The binder covers a patch on a YolD-like protein from Campylobacter, formed by one face of a helix and the loop and strand residues beside it. Leucine and isoleucine side chains give the patch a hydrophobic middle, with glutamates, lysines and small polar residues around it. The binder is a helical miniprotein of 75 residues. Every structure and outcome here is a computational prediction, untested by experiment.

Target sequence: MNKDRAKIFSSFNPLSTLEKALKAQEREKSEKLDLDESKIEENLNKISKLKPADKVKITYYDGQGYVSIEGLVSNVNLMDKSLTVVKTRVKFDDIYAVEVGL

Starting binder sequence: SPEFDKMHAQLPGVSKVDFMFILNYAENQIDLNPGASDDEIVDIVMPAARKLLGDLSESQYKKLRKIIRRHIRAQ

This is the structural model for those sequences.
Amino acid sequence: MNKDRAKIFSSFNPLSTLEKALKAQEREKSEKLDLDESKIEENLNKISKLKPADKVKITYYDGQGYVSIEGLVSNVNLMDKSLTVVKTRVKFDDIYAVEVGL
Amino acid sequence: SPEFDKMHAQLPGVSKVDFMFILNYAENQIDLNPGASDDEIVDIVMPAARKLLGDLSESQYKKLRKIIRRHIRAQ
């Protein structure tokens, strides 16, 4: 980055400060989106087809903002209204998008 | 849609989102079970509906069954 400064700190101890600022910016809280009915129905249609071992990528609200995970469906729990991808359990209401058949 | 709203109005205590899920689930079971009768599809759907909706009365589940059966026939 700053070539004449990288030596100083690594040497440029401001690199640590910059990293902290970038991480803070990356994890700034964003609002949960209100989906329109068309998007909700699209998501529910896909979720209603899911079975264990299906490959998916889901984008969901984690309480801070939207993140994506990829992997195999471990469980679809209708009583809890949740989808588990690998070890991450996500409520249907928090899902923004589902991509099936990766 | 007006058809969805009319069906949903018959099911107090069932949210729109849950009813959307149930109808989509039923439609998917038609595709997954070629040759199955309407009653066979409904018999697959009702256990899932009971998990999703929880503590409705038996009369509400009986009404839900009739609504789902009619919906499947219209597909």

At the start, the binder's second helix makes most of the contacts. Its F21 rests on target L44, I47, S48 and L78, and its M20 lies along target E37, E41 and L44. Binder K16 and D18 form salt bridges with target E37 and K81, respectively.

The first design, N28T+A48Y+L52M, has far weaker predicted binding than the start. Originally, binder N28 hydrogen-bonds to target S48, while on the third helix A48 grazes target L78 and L52 sits against target L78 and K81. The mutant cannot be placed reliably on the target, so its contacts are unknown and no single mutation can be blamed.

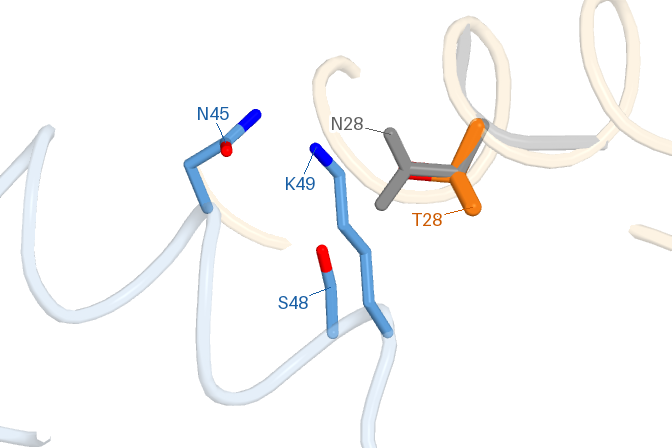
N28T is overlaid on the earlier pose near target N45, S48 and K49, with the old side chain gray, the new one orange and target residues blue. The close-ups each come from a single predicted structure, whose polar contacts are dashed; some don't hold up in repeat predictions, and the text doesn't count them.

With D18M+N24I+A48K, predicted affinity is much lower. Methionine cannot replace the salt bridge from binder D18 to target K81, and the isoleucine side chain cannot make N24's hydrogen bond to target N45. Losing these polar pairings is a plausible cause, though no dependable bound structure emerges to check it.

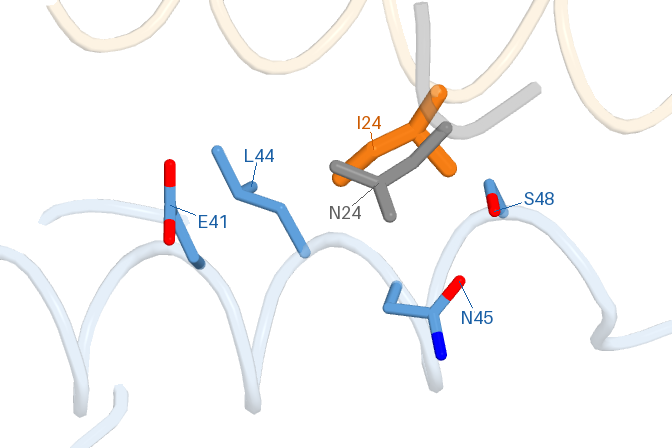
Binder N24I is shown with target E41, L44, N45 and S48.

K16R+D18E+F21Y+Y25G is predicted to be very damaging. The first two mutations preserve charge but lengthen the side chains that paired with target E37 and K81. F21Y adds a hydroxyl to a ring in largely hydrophobic surroundings, and Y25G removes the ring that leaned on target S48. Any of these could matter, and the binder's position becomes uncertain.

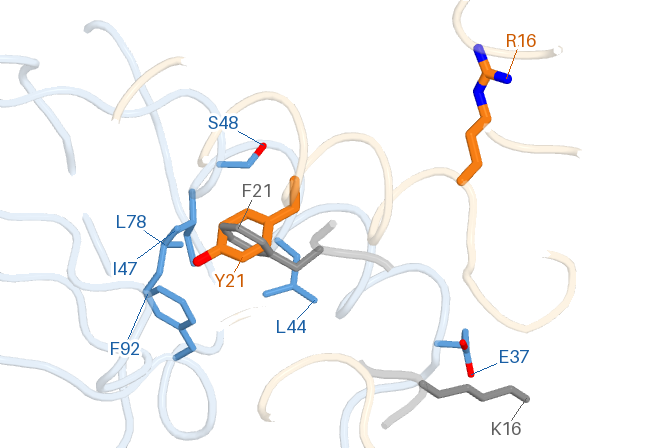
Binder F21Y and K16R appear with target E37, L44, I47, S48, L78 and F92.

The modelled interaction gets much weaker with M20K+F21Q+A48F. Both binder side chains that covered target L44 turn polar, which probably strips the interface of its hydrophobic center. A larger residue at binder position 48, near target L78, does not rescue the design, and no convincing complex forms in the prediction.

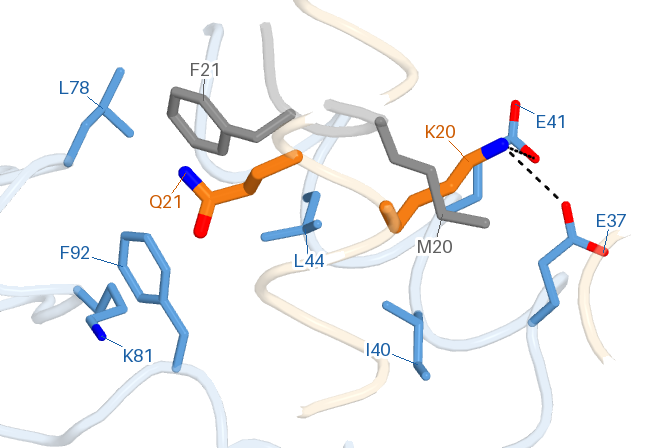
Binder F21Q and M20K are drawn among target E37, I40, E41, L44, L78, K81 and F92.

For V17L+M20V+K51Q, predicted binding is far weaker. Binder V17 only brushes target I40 and L44, as binder K51 does target L78 and M79. Enlarging position 17 while shortening M20 may upset how the helix sits, but the mutant's placement is too uncertain to tell.

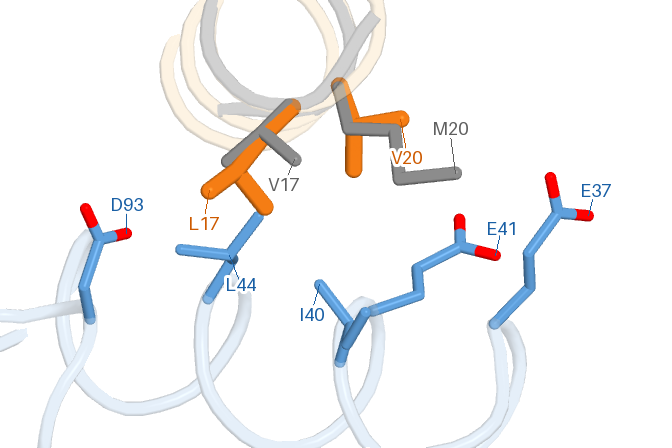
M20V and V17L are laid onto the earlier pose beside target E37, I40, E41, L44 and D93.

D18K+N24S+K51H lowers predicted affinity sharply. D18K puts a positive charge opposite target K81, so an attraction probably becomes a repulsion. Serine may be too short to reach target N45 as N24 did, while K51H alters only a marginal contact. No trustworthy structure shows the new arrangement.

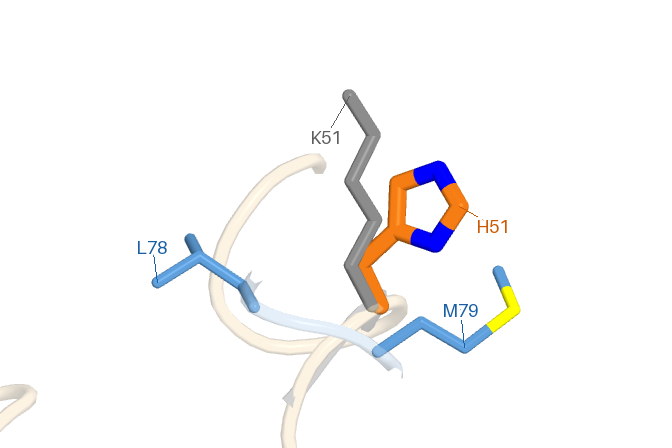
Binder K51H is overlaid on the earlier pose next to target L78 and M79.

Under M20V+F21Y+A48Q, the modelled interaction gets far weaker. Binder V20 still meets target E37, E41 and L44, and both it and V17 settle against target I40. Binder Y21, however, only skims target L44 and L78, Y25 leaves target S48, and Q48 finds no lasting partner. The added hydroxyl may keep the ring at position 21 out of its hydrophobic seat, although F21Y is not tested alone.

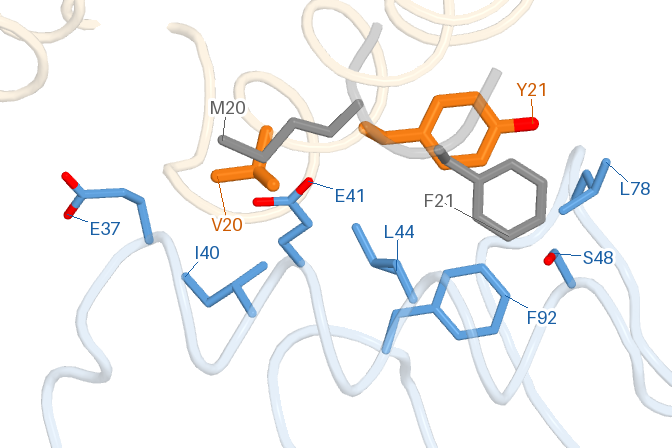
Binder F21Y and M20V are shown with target E37, I40, E41, L44, S48, L78 and F92.

D18N+F21I+Y25F+A48S is predicted to be highly damaging. It neutralizes the binder's partner for target K81 and swaps the broad ring over target L44, I47 and L78 for a smaller, branched side chain. These look costlier than the changes near target S48 and L78 at binder positions 25 and 48, but without a reliable complex that remains a guess.

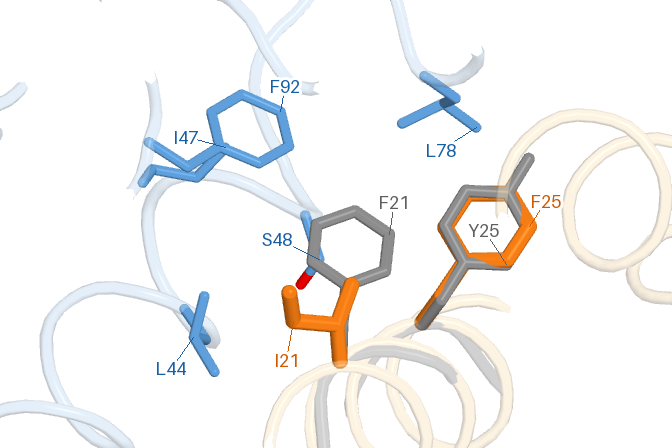
F21I and Y25F are superimposed on the earlier pose with target L44, I47, S48, L78 and F92.

With K16R+L32Q+D55N, predicted binding is stronger than at the start. Binder R16 keeps the salt bridge to target E37, and position 55, in a loop, stays out of steady contact. Where L32 had no regular partner, Q32 hydrogen-bonds to target K51, a possible source of the gain. All three mutations carry forward into the best design so far.

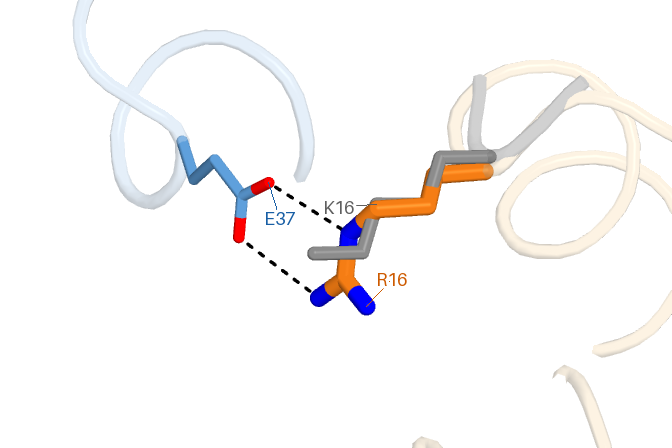
Binder K16R is shown beside target E37.

P47D+K51Q+R70K raises predicted affinity and becomes the best design so far. Binder positions 47 and 70, on the third and fourth helices, make no persistent target contact before or after, and binder Q51 grazes target L78 and M79 just as the lysine did. The contacts do not explain this gain.

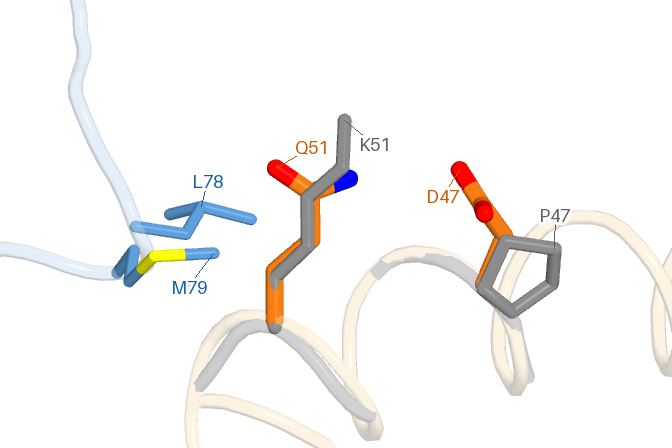
Binder K51Q and P47D appear with target L78 and M79.

Predicted binding is weaker for M20V+D31E+D47A+S57P, so it is set aside. Of these binder positions, only 20 touches the target steadily, and valine there keeps target E41 and L44 but gives up E37. Binder V17 now meets target L44 while F21 loses it, and the contacts of binder N24 and Y25 suffer too: the hydrogen bond to target N45 and the packing against S48 disappear. This suggests a less favorable seating of the helix.

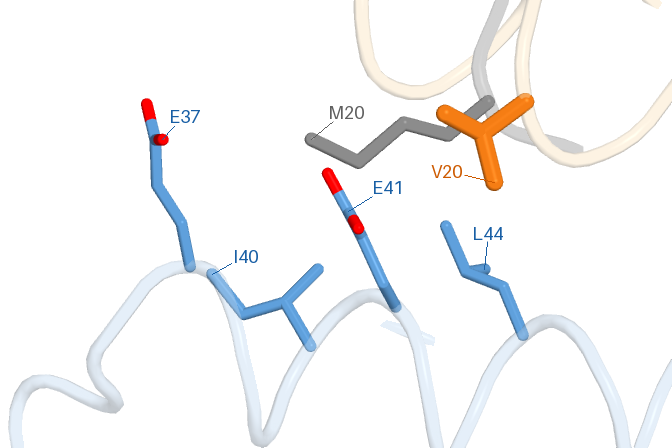
Binder M20V is drawn with target E37, I40, E41 and L44.

V17G+M20V+N24G+D39E is predicted to be advantageous and becomes the best design so far. Three side chains on the binder's contact face shrink, while position 39 stays off the interface. Binder V20 now lies against target E41 and N45, G17 only grazes target L44, and G24 gives up the hydrogen bond to target N45.

The neighbors adjust as well. Binder R16 switches its salt bridge to target E41, and F21 reaches target F92. Binder Y25 trades packing against target S48 for a backbone hydrogen bond, N28 now bonds to that serine's backbone, and Q32 still touches target K51 but loses its hydrogen bond. Glycine usually destabilizes helices, yet here the small residues may let the helix settle closer. That could explain why M20V appears in an improvement only alongside the glycines, although no mutation is isolated.

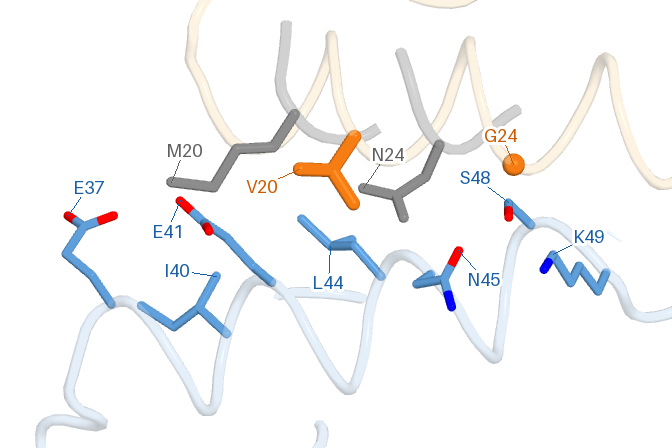
Binder M20V and N24G are shown among target E37, I40, E41, L44, N45, S48 and K49.

G24N+Q32L+Q51K makes predicted affinity far lower than in the best design so far. Each mutation restores a starting residue, yet the binder no longer finds a well-defined position. Asparagine may not fit where G24 now skims target N45, S48 and K49, and leucine removes the polar group beside target K51. A residue that suits one version of an interface need not suit the next.

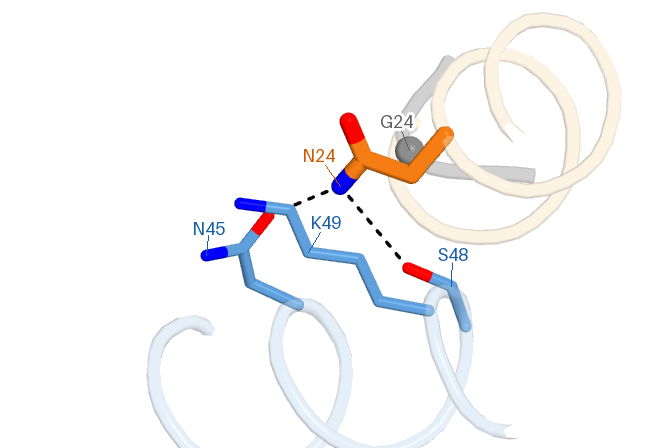
Binder G24N appears beside target N45, S48 and K49.

The modelled interaction gets much weaker with R16Y+D18F+V20T+N28T. Uncharged aromatic rings replace the binder's salt-bridge partners for target E41 and K81. Threonine also adds polarity where V20 met target E41 and N45, and may fall short of the target S48 backbone that N28 reached. The lost charges are likely contributors, but the new contacts cannot be assigned.

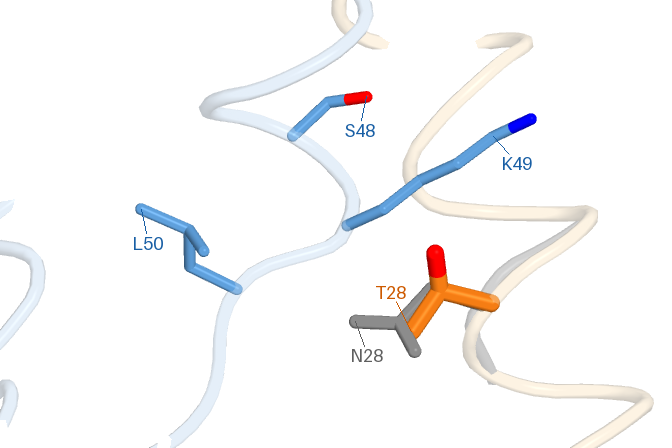
N28T is laid onto the earlier pose near target S48, K49 and L50.

G17Y+F21W+Y25A is predicted to be severely damaging. Tyrosine adds bulk where binder G17 passes close to target L44, tryptophan may overfill the site that holds F21, and alanine removes the Y25 ring from target L78. Crowding is a reasonable inference, though the prediction settles on no clear arrangement.

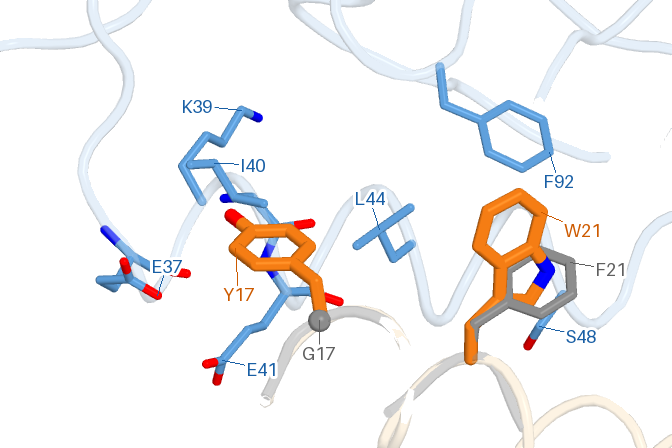
F21W and G17Y are overlaid on the earlier pose with target E37, K39, I40, E41, L44, S48 and F92.

For R16K+V20F+N28G, predicted affinity is lower. Binder K16 pairs with target E37 in place of E41, and F20, despite its size, keeps target E41 but loses N45. Binder G28 lacks the hydrogen bond to the target S48 backbone and hardly reaches K49, against which binder E27 also stops packing. Binder Y25 regains its packing against target S48, apparently too little to compensate.

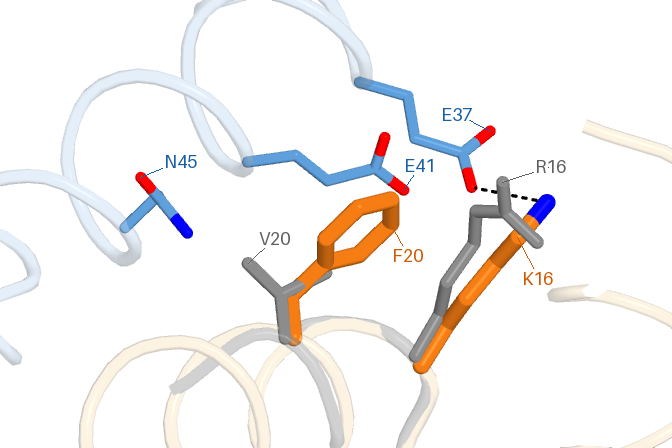
Binder V20F and R16K are drawn with target E37, E41 and N45.

With F21I+E27D+N28R, predicted binding is far weaker. Binder I21 retains most of the ring's partners but misses target I47, and the shorter D27 loses E27's salt bridge to target K49. Binder R28 stretches along target K49, L50 and K51 and bonds to the L50 backbone, while V20 picks up target L44. Meanwhile, binder Y25 loses its bond to target S48 and L52 leaves target L78. The new contacts seem not to repay those lost.

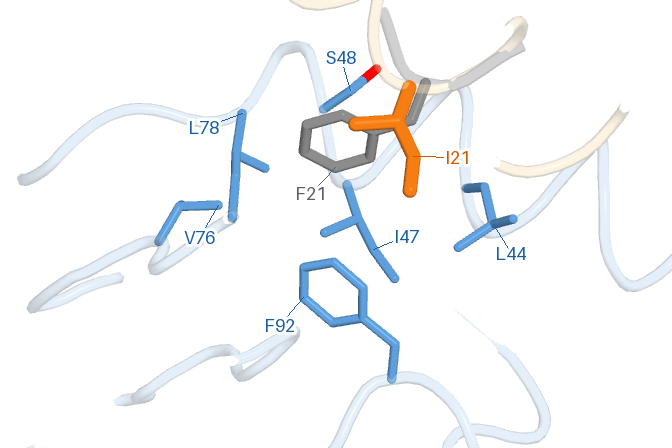
Binder F21I is shown with target L44, I47, S48, V76, L78 and F92.

The best design overall is K16R+V17G+M20V+N24G+L32Q+D39E+P47D+K51Q+D55N+R70K. Its predicted binding is far stronger than that of the start, and its interface is modelled with confidence.

Final binder sequence: SPEFDKMHAQLPGVSRGDFVFILGYAENQIDQNPGASDEEIVDIVMDAARQLLGNLSESQYKKLRKIIRKHIRAQ

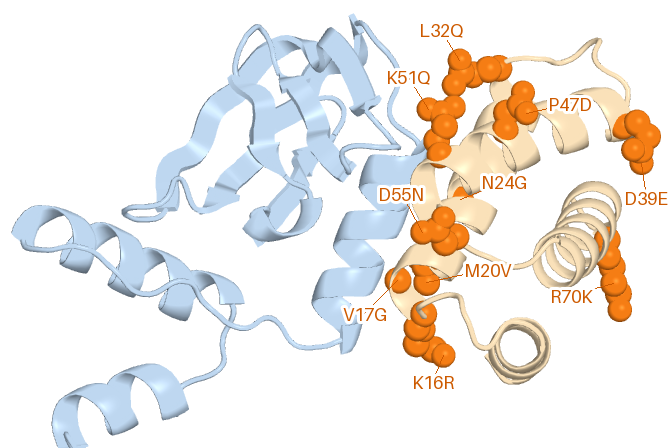
The whole final complex shows the target in pale blue and the binder in pale orange, with side chains that differ from the start as orange spheres.

Against this target, the predictions favor a helix anchored by phenylalanine at binder position 21, seated among target L44, I47, S48, L78 and F92, with binder Y25 and L52 also covering L78. They favor small residues nearby, as a set: glycines at binder positions 17 and 24 with valine at 20. Around the edge they favor complementary charges, pairing binder R16 with target E41, D18 with target K81 and E27 with target K49. Binder N28 adds an amide that bonds to the target S48 backbone, and Q32 rests against target K51.

The predictions disfavor designs that replace binder F21, even with another aromatic residue, remove or reverse the charge of D18, exchange Y25 or N28, or put bulk back at positions 17, 20 and 24. Because the mutations always come in groups, these preferences are best read as a description of one interdependent binding face.